# Nanobody substitutions against a Dysosmobacter DUF6291 protein

The target is a DUF6291 domain-containing protein from Dysosmobacter, possibly just one domain of it: MENLKKSFVVYLDAYPHVLTLTPEERGQLFTCLFWYAGNAAGREHPMDVTAAGAQCRELSPRALMCFYFMADAIARDTEKWGEKRKSYQRSAAKRLERRQAFQGPGVDVYPTKAEEKALLGD

The starting nanobody (VHH), numbered sequentially and not by an antibody scheme, is: QVQLVESGGGVVQTGDSLMLSCTVSGHTSSNYLAGWFRQTPRKQREFVAAISSSGRVIIYGNSVKGRFTVSRDNAKNMVYLRMNSLKPEDTAVYFCAVTKSMSALPDEPEDYDYWGQGTQVTVSS

Predicted starting complex, target first:
């Protein structure tokens, strides 16, 4: 699983809403969010949030609503991360192609440090 | 200040379609749960539909499932309720409501922070 998103963001505006849950509900919610974020990281398109919530059967109704809201943000951030990585890869590839064209046949052109980083998804 | 204005209500016949609109204005992000409720005299406010900020989570009341569709346009801060196959029992004042609460239950009126004035829908036999 190389070049997968390794984290997810929990936004501070969720804090007062999470406080309305019991400690047990918070633990169950956090576990479902980790599961969802890990599943999303391995996909071009994250799992539908409603379908994901249905798999988290232990969540209370209020914890499930928190899950929907927070998993929506995870899905959005995962898609943006993937699009940004693809954009960097295209830009780095295009710059390398332009340098290759200027060098002519039979000359090896190597990516710059920045291009190599972008192409690898770092 | 957040303000909600419903429009599109009126008198229609059984079997007709009608679309309600809710304009959400004020210094709010589009990051809110939006819901539709309806009320007749002498009854508690009934949950109709709700839609999450992203539009990905949609929940309907049992009496309208399959007939009504909720949607939203976040660029315009508009929430819509398309009502098909209307019946006399759909006659009510329809309200839109919003909340920023992430733990709000969509079918619980007390969980919504802001409410519109309501628009009358009357379905004749």
């Amino acid at each position: 699983m190389e070049n997968l998103k390794k984290s997810f963001v929990v936004y501070l505006d969720a804090y007062p809403h999470v406080l309305t849950l019991t400690p047990e509900e918070r633990g169950q919610l956090f576990t479902c969010l980790f599961w969802y974020a890990g599943n999303a990281a391995g996909r071009e398109h994250p799992m539908d949030v409603t379908a994901a919530g249905a798999q988290c059967r232990e969540l209370s109704p209020r914890a499930l609503m928190c899950f929907y809201f927070m998993a929506d943000a995870i899905a959005r951030d995962t898609e943006k991360w993937g699009e940004k990585r693809k954009s960097y890869q295209r830009s780095a590839a295009k710059r390398l192609e332009r340098r290759q064209a200027f060098q002519g046949p039979g000359v090896d052109v190597y990516p710059t440090k920045a291009e190599e980083k972008a192409l690898l998804g770092d | 200040q957040v303000q909600l204005v419903e429009s599109g209500g009126g008198v229609v016949q059984t079997g007709d379609s009608l679309m309600l609109s809710c304009t959400v204005s004020g210094h709010t992000s589009s990051n809110y749960l939006a819901g539709w409720f309806r009320q007749t005299p002498r009854k508690q406010r009934e949950f109709v539909a709700a839609i999450s900020s992203s539009g990905r989570v949609i929940i309907y009341g049992n009496s309208v499932k399959g007939r009504f569709t909720v949607s939203r346009d976040n660029a315009k801060n508009m929430v819509y309720l398309r009502m098909n196959s209307l019946k006399p029992e759909d006659t009510a004042v329809y309200f839109c409501a919003v909340t920023k609460s992430m733990s709000a239950l969509p079918d619980e009126p007390e969980d919504y922070d802001y409410w519109g004035q309501g628009t009358q829908v009357t379905v004749s036999s």

None of these binders has been made or tested, and all structures and binding effects are computed predictions.

1. D111→S, in the binder's CDR3, looks like a step backward in predicted binding. In the starting design, D111 forms a salt bridge with R62 on a target helix. Serine is shorter and uncharged, so it cannot offer that arginine the same pairing. The variant has no reliable modelled pose, which leaves the loss of the charge pair as a plausible but unconfirmed cause. The starting design remains the running best.

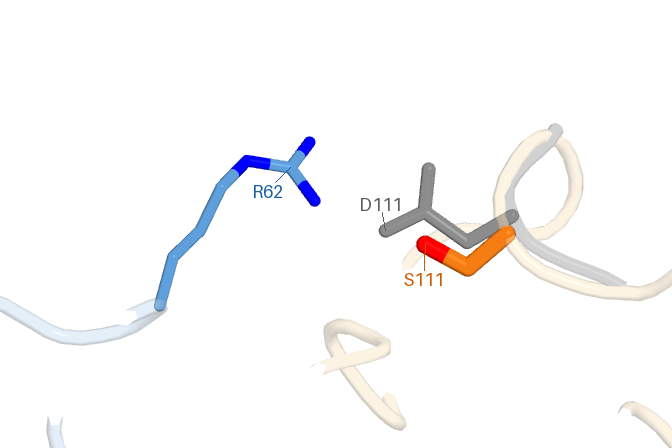
D111→S overlaid on the starting pose near target R62, with the old side chain in gray, the new one in orange and target residues in blue. Only one of the repeated predictions is pictured each time, with dashes for its possible hydrogen bonds; only those that persist from model to model count as bonds in the text.

2. The predicted effect of T99→L, near the beginning of CDR3, is detrimental. T99 has no persistent contact with the target, and the leucine variant cannot be placed with confidence, so the contacts do not explain the result. Exchanging a small, polar, β-branched residue for a larger hydrophobic one could affect how the loop sits. The substitution is not kept.

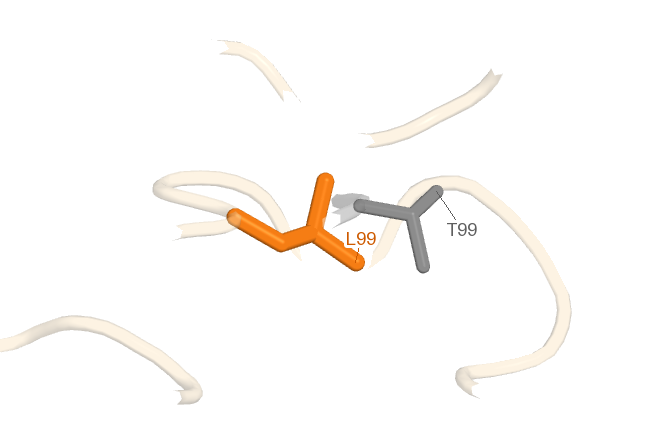
T99→L, with no target residue near enough to be drawn.

3. M102→W, in CDR3, is predicted to enhance affinity greatly compared with the running best. Methionine lies against target D13, H17 and F69, and its backbone hydrogen-bonds to H17 and to the backbone of C66. Tryptophan retains all of this, extends the packing to A14, C66 and M70, and adds a further hydrogen bond to H17. Its broad, rigid indole probably fills this partly hydrophobic site between target helices more completely than a slender methionine can, while also offering a polar NH. Over in CDR2, binder R56 gains a salt bridge with target D72 alongside its existing one with E79. This variant becomes the running best, and W102 is carried forward.

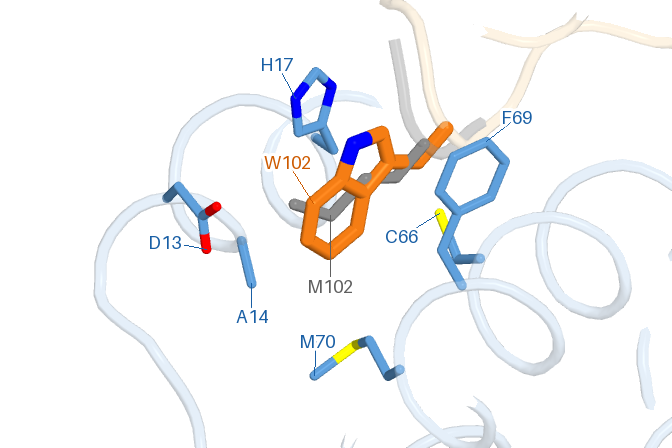
M102→W among target D13, A14, H17, C66, F69 and M70.

4. With S54→T in CDR2 and W102→P in CDR3, the binder may well bind far less avidly, according to the model. No dependable pose emerges. In the running best, S54 hydrogen-bonds to target D72; threonine keeps a hydroxyl but adds a methyl group beside it. Proline at 102 is the more drastic change, since it removes the indole, restricts the backbone and has no amide NH to donate. That makes it the likelier culprit, although the pair does not separate the two effects. Both are dropped.

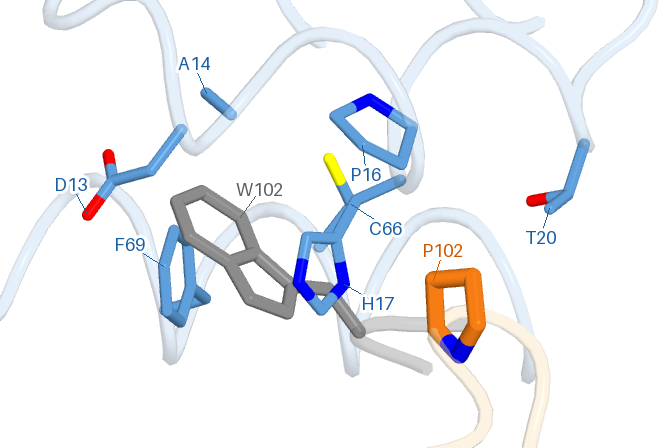
W102→P beside target D13, A14, P16, H17, T20, C66 and F69.

5. The binder with D111→T should, by prediction, bind much less avidly than the running best. Like serine, threonine puts a neutral hydroxyl in place of the carboxylate that pairs with target R62, and again the binder's placement is uncertain. The stronger predicted anchor at W102 does not make up for the change, which suggests that this version of CDR3 still depends on the aspartate. D111 stays.

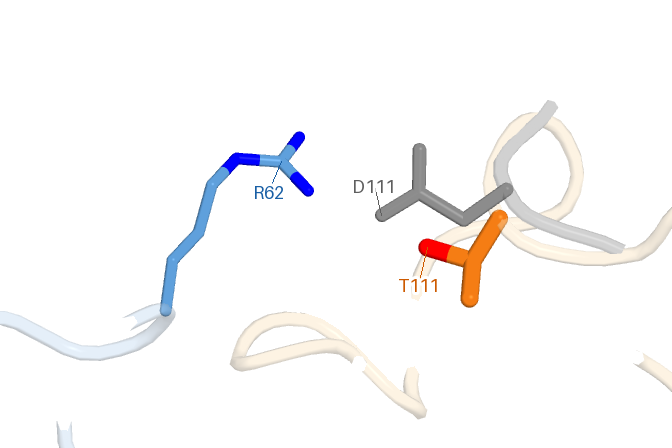
D111→T overlaid on the running best's pose, next to target R62.

6. With L33→K, in CDR1, modelled binding drops sharply. Leucine rests against target M65, a good match of two nonpolar side chains, whereas lysine only grazes it. The binder also shifts on the target, and its W102 loses both the packing and the backbone hydrogen bond with target C66. A charged group is probably hard to accommodate next to this hydrophobic patch, and the disturbance appears to spread to the CDR3 anchor. The running best is unchanged.

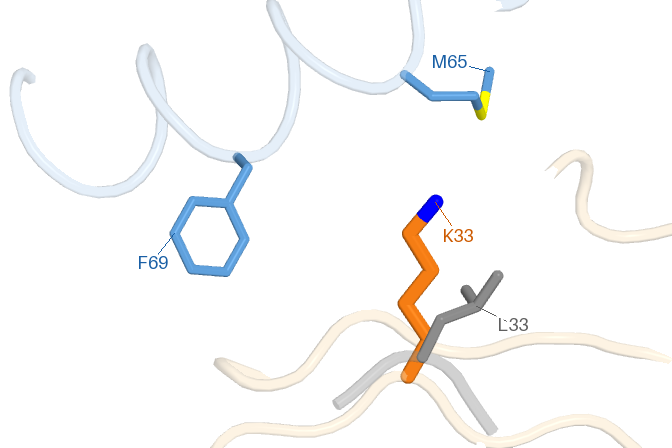
L33→K near target M65 and F69.

7. S54→L, in CDR2, looks like a major step backward in the prediction. Serine's hydroxyl hydrogen-bonds to the carboxylate of target D72. Leucine cannot make that bond and would bring a bulky nonpolar group up against a charged one. The variant yields no trustworthy pose, so lost hydrogen bonding and crowding are both possible explanations. Serine is retained.

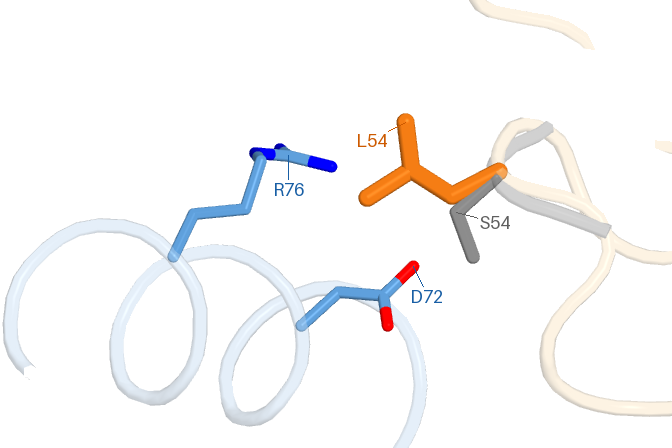
S54→L overlaid on the running best's pose, near target D72 and R76.

8. The combined effect of W102→D and D111→N, both in CDR3, is predicted to be strongly detrimental. Aspartate at 102 would give up the indole's broad packing and place a negative charge near target D13 and the nonpolar F69 and M70. Asparagine at 111 keeps roughly the shape of aspartate but lacks the charge for a salt bridge with target R62. The complex is not modelled with confidence, and either substitution could be responsible. Neither is adopted.

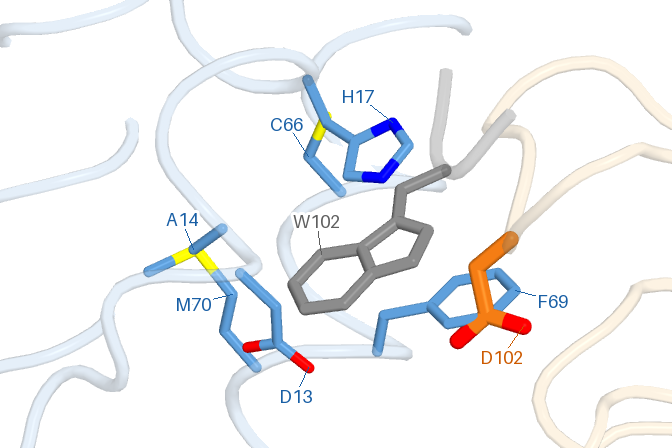
W102→D overlaid on the running best's pose, among target D13, A14, H17, C66, F69 and M70.

9. V57→S, in CDR2, is predicted to reduce affinity greatly relative to the running best. Valine packs against the aromatic ring of target Y68. Serine is smaller and polar, and would cover that ring less well. No convincing pose is found for the variant, but the size of the loss suggests that this modest hydrophobic contact helps seat CDR2. V57 stays.

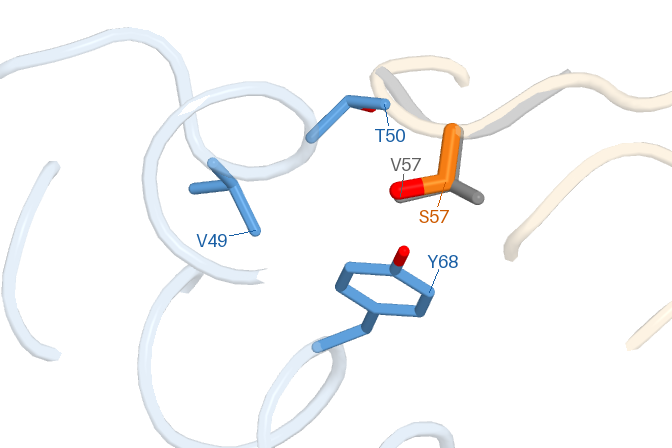
V57→S overlaid on the running best's pose, near target V49, T50 and Y68.

10. With L33→I, in CDR1, the binder may well bind less avidly, as modelled. The side chain keeps its size and hydrophobicity, but its branch moves closer to the backbone, and it now touches target F69 instead of M65. The predicted penalty is milder than with lysine. Together, the two variants suggest that nonpolar character matters at this position and that leucine's shape fits better than isoleucine's. L33 is kept.

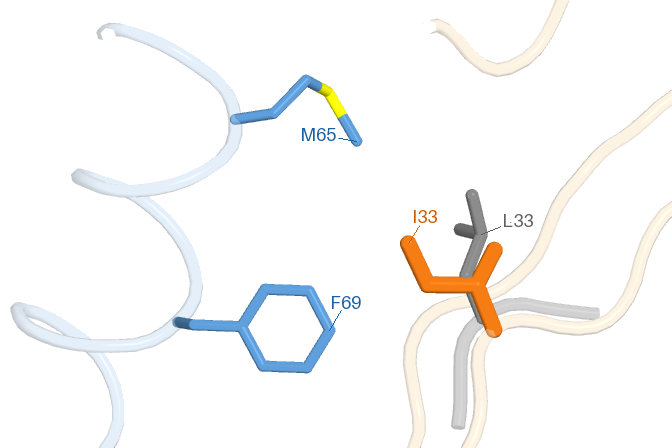
L33→I beside target M65 and F69.

11. The binder with S54→N and R56→P, both in CDR2, is expected to bind far less avidly than the running best. S54 and R56 together engage an acidic stretch of target helix, the serine by hydrogen bonding to D72 and the arginine by salt bridges with D72 and E79. Asparagine can hydrogen-bond but needs more room than serine, while proline removes the positive charge and may reshape the loop. The pose is unresolved, and the loss cannot be assigned to one substitution. Both are discarded.

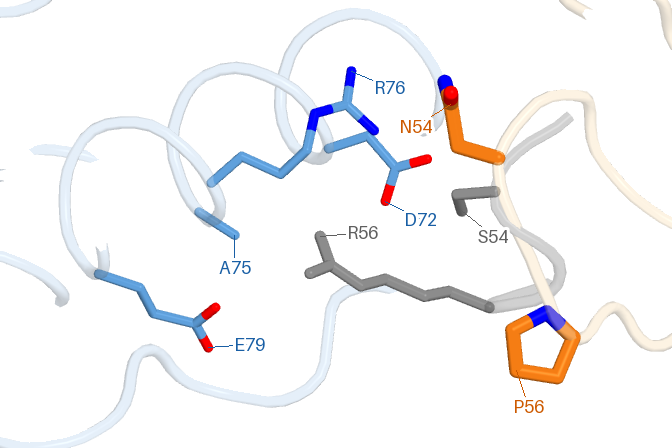
S54→N and R56→P overlaid on the running best's pose, facing target D72, A75, R76 and E79.

12. With L105→Y, in CDR3, predicted binding falls steeply. Leucine lies against target P61 and R62, where a compact aliphatic group suits the proline ring and the hydrocarbon part of the arginine. Tyrosine is longer, flatter and polar at its tip, and may simply not fit, though the lack of a reliable pose leaves this open. The benefit of an aromatic ring at 102 does not extend to this nearby position, and L105 stays.

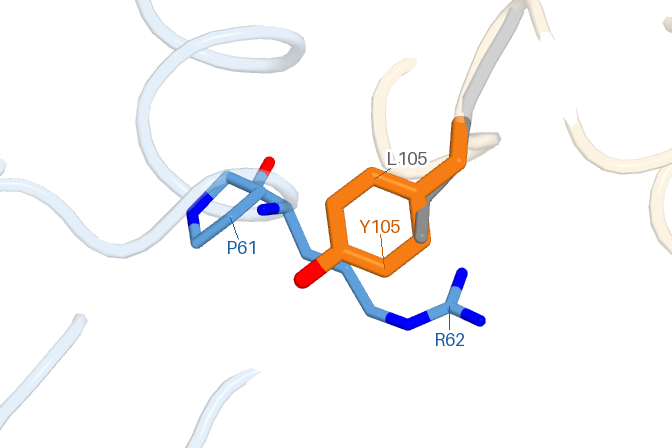
L105→Y overlaid on the running best's pose, next to target P61 and R62.

13. D111→N, this time alone, looks like a large step backward in modelled binding. Asparagine makes no lasting contact with the target, so the salt bridge with R62 is gone, and binder S103 also loses its backbone hydrogen bond to that arginine. Because asparagine is so close to aspartate in shape, the result points to charge, in agreement with the serine and threonine variants. The carboxylate may help hold target R62 and CDR3 in register in this design. This substitution alone could also account for much of the loss in variant 8. It is not kept.

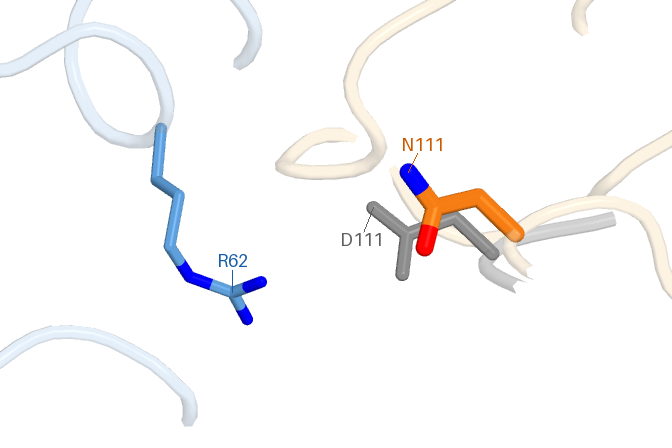
D111→N near target R62.

14. The joint effect of S52→L in CDR2 and T99→L in CDR3 is predicted to be favorable. S52 has no persistent target contact, whereas leucine reaches F69 and D72, plausibly filling unused space beside the phenylalanine ring. Position 99 still makes no steady contact. Elsewhere, binder N31 regains the contact with target F69 that it has in the starting design, and binder R56 adds packing against target A75 and R76. L33 loses its contact with target M65 and D111 loses its salt bridge with target R62, so neither interaction is indispensable in this setting.

The new contacts make L52 the more obvious source of the gain, and T99→L is unfavorable alone in variant 2. That comparison uses the M102 background, however, and S52→L is never tried alone, so the credit belongs to the pair. Both are carried forward in the new running best.

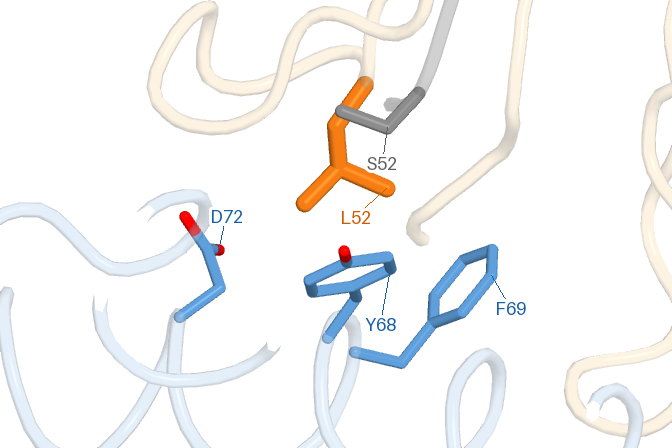
S52→L beside target Y68, F69 and D72.

15. W102→E, compared with the running best, is predicted to reduce affinity severely. Tryptophan spans target D13, A14, H17, C66, F69 and M70. Glutamate offers much less nonpolar surface and would bring a negative charge close to D13 and into a partly hydrophobic site. The variant has no well-defined pose, but as a single substitution it supports the view that the proline and aspartate tried here earlier are also poor replacements. W102 stays.

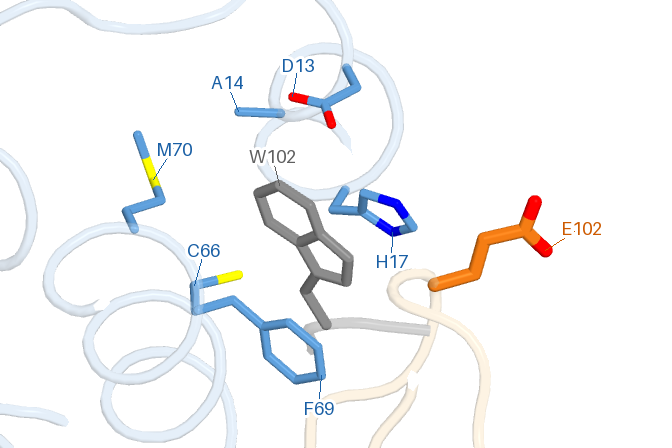
W102→E overlaid on the running best's pose, among target D13, A14, H17, C66, F69 and M70.

16. With L52→F and R56→P, both in CDR2, the model suggests that the binder may well bind far less avidly. Phenylalanine is larger and more rigid than the leucine that fits against target F69 and D72. Proline would remove R56's salt bridges with target D72 and E79, along with the long side chain that lies against A75 and R76. No credible pose results. R56→P appears in both this variant and variant 11, which casts suspicion on it, but it is never isolated and phenylalanine at 52 cannot be judged separately. Neither substitution is kept.

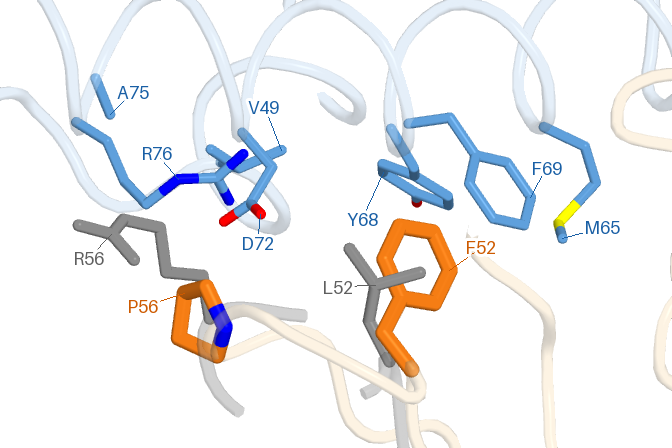
L52→F and R56→P near target V49, M65, Y68, F69, D72, A75, R76.

The overall best is variant 14, which carries S52→L, T99→L and M102→W. It is predicted to bind far better than the starting design, with moderate confidence in the modelled interface.

Its sequence is: QVQLVESGGGVVQTGDSLMLSCTVSGHTSSNYLAGWFRQTPRKQREFVAAILSSGRVIIYGNSVKGRFTVSRDNAKNMVYLRMNSLKPEDTAVYFCAVLKSWSALPDEPEDYDYWGQGTQVTVSS

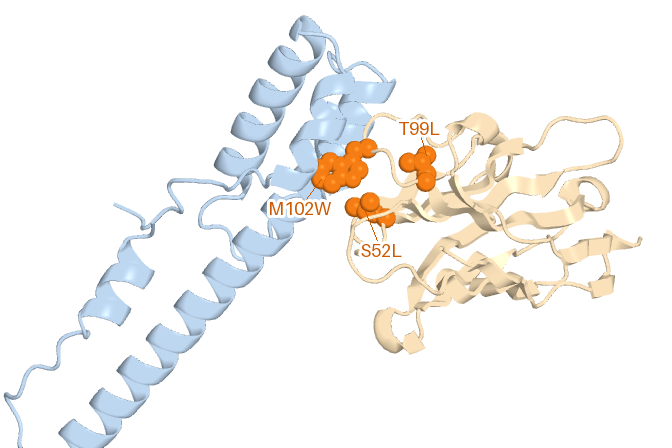
The final complex, with the target in pale blue, the binder in pale orange and the side chains that differ from the start as orange spheres.

Against this target, the predictions favor a large aromatic anchor at binder position 102. Tryptophan packs between the target's D13, A14 and H17 on one side and C66, F69 and M70 on the other, with hydrogen bonds to H17 and the C66 backbone. Around it, binder S103 hydrogen-bonds to target T20, and compact nonpolar residues at 105 and 106 cover target P61 and M65.

In CDR2, they favor hydrophobic side chains facing the target's aromatic residues: L52 against F69, which CDR1's N31 also touches, and V57 and I59 against Y68. V57 also meets target V49, and the backbone of binder I58 hydrogen-bonds to target T50. The target's acidic D72 and E79 are best matched by a small hydrogen-bond donor at 54 and a long, positively charged arginine at 56. The evidence for L52 and R56 comes from paired substitutions and modelled contacts, and L99 has support only in combination with L52.

The predictions argue against an acid or proline at 102, leucine at 54, serine at 57, tyrosine at 105 and probably proline at 56. They also favor keeping leucine at 33 and aspartate at 111, where every replacement tried lowers predicted binding, although their contacts with target M65 and R62 do not persist in the final design.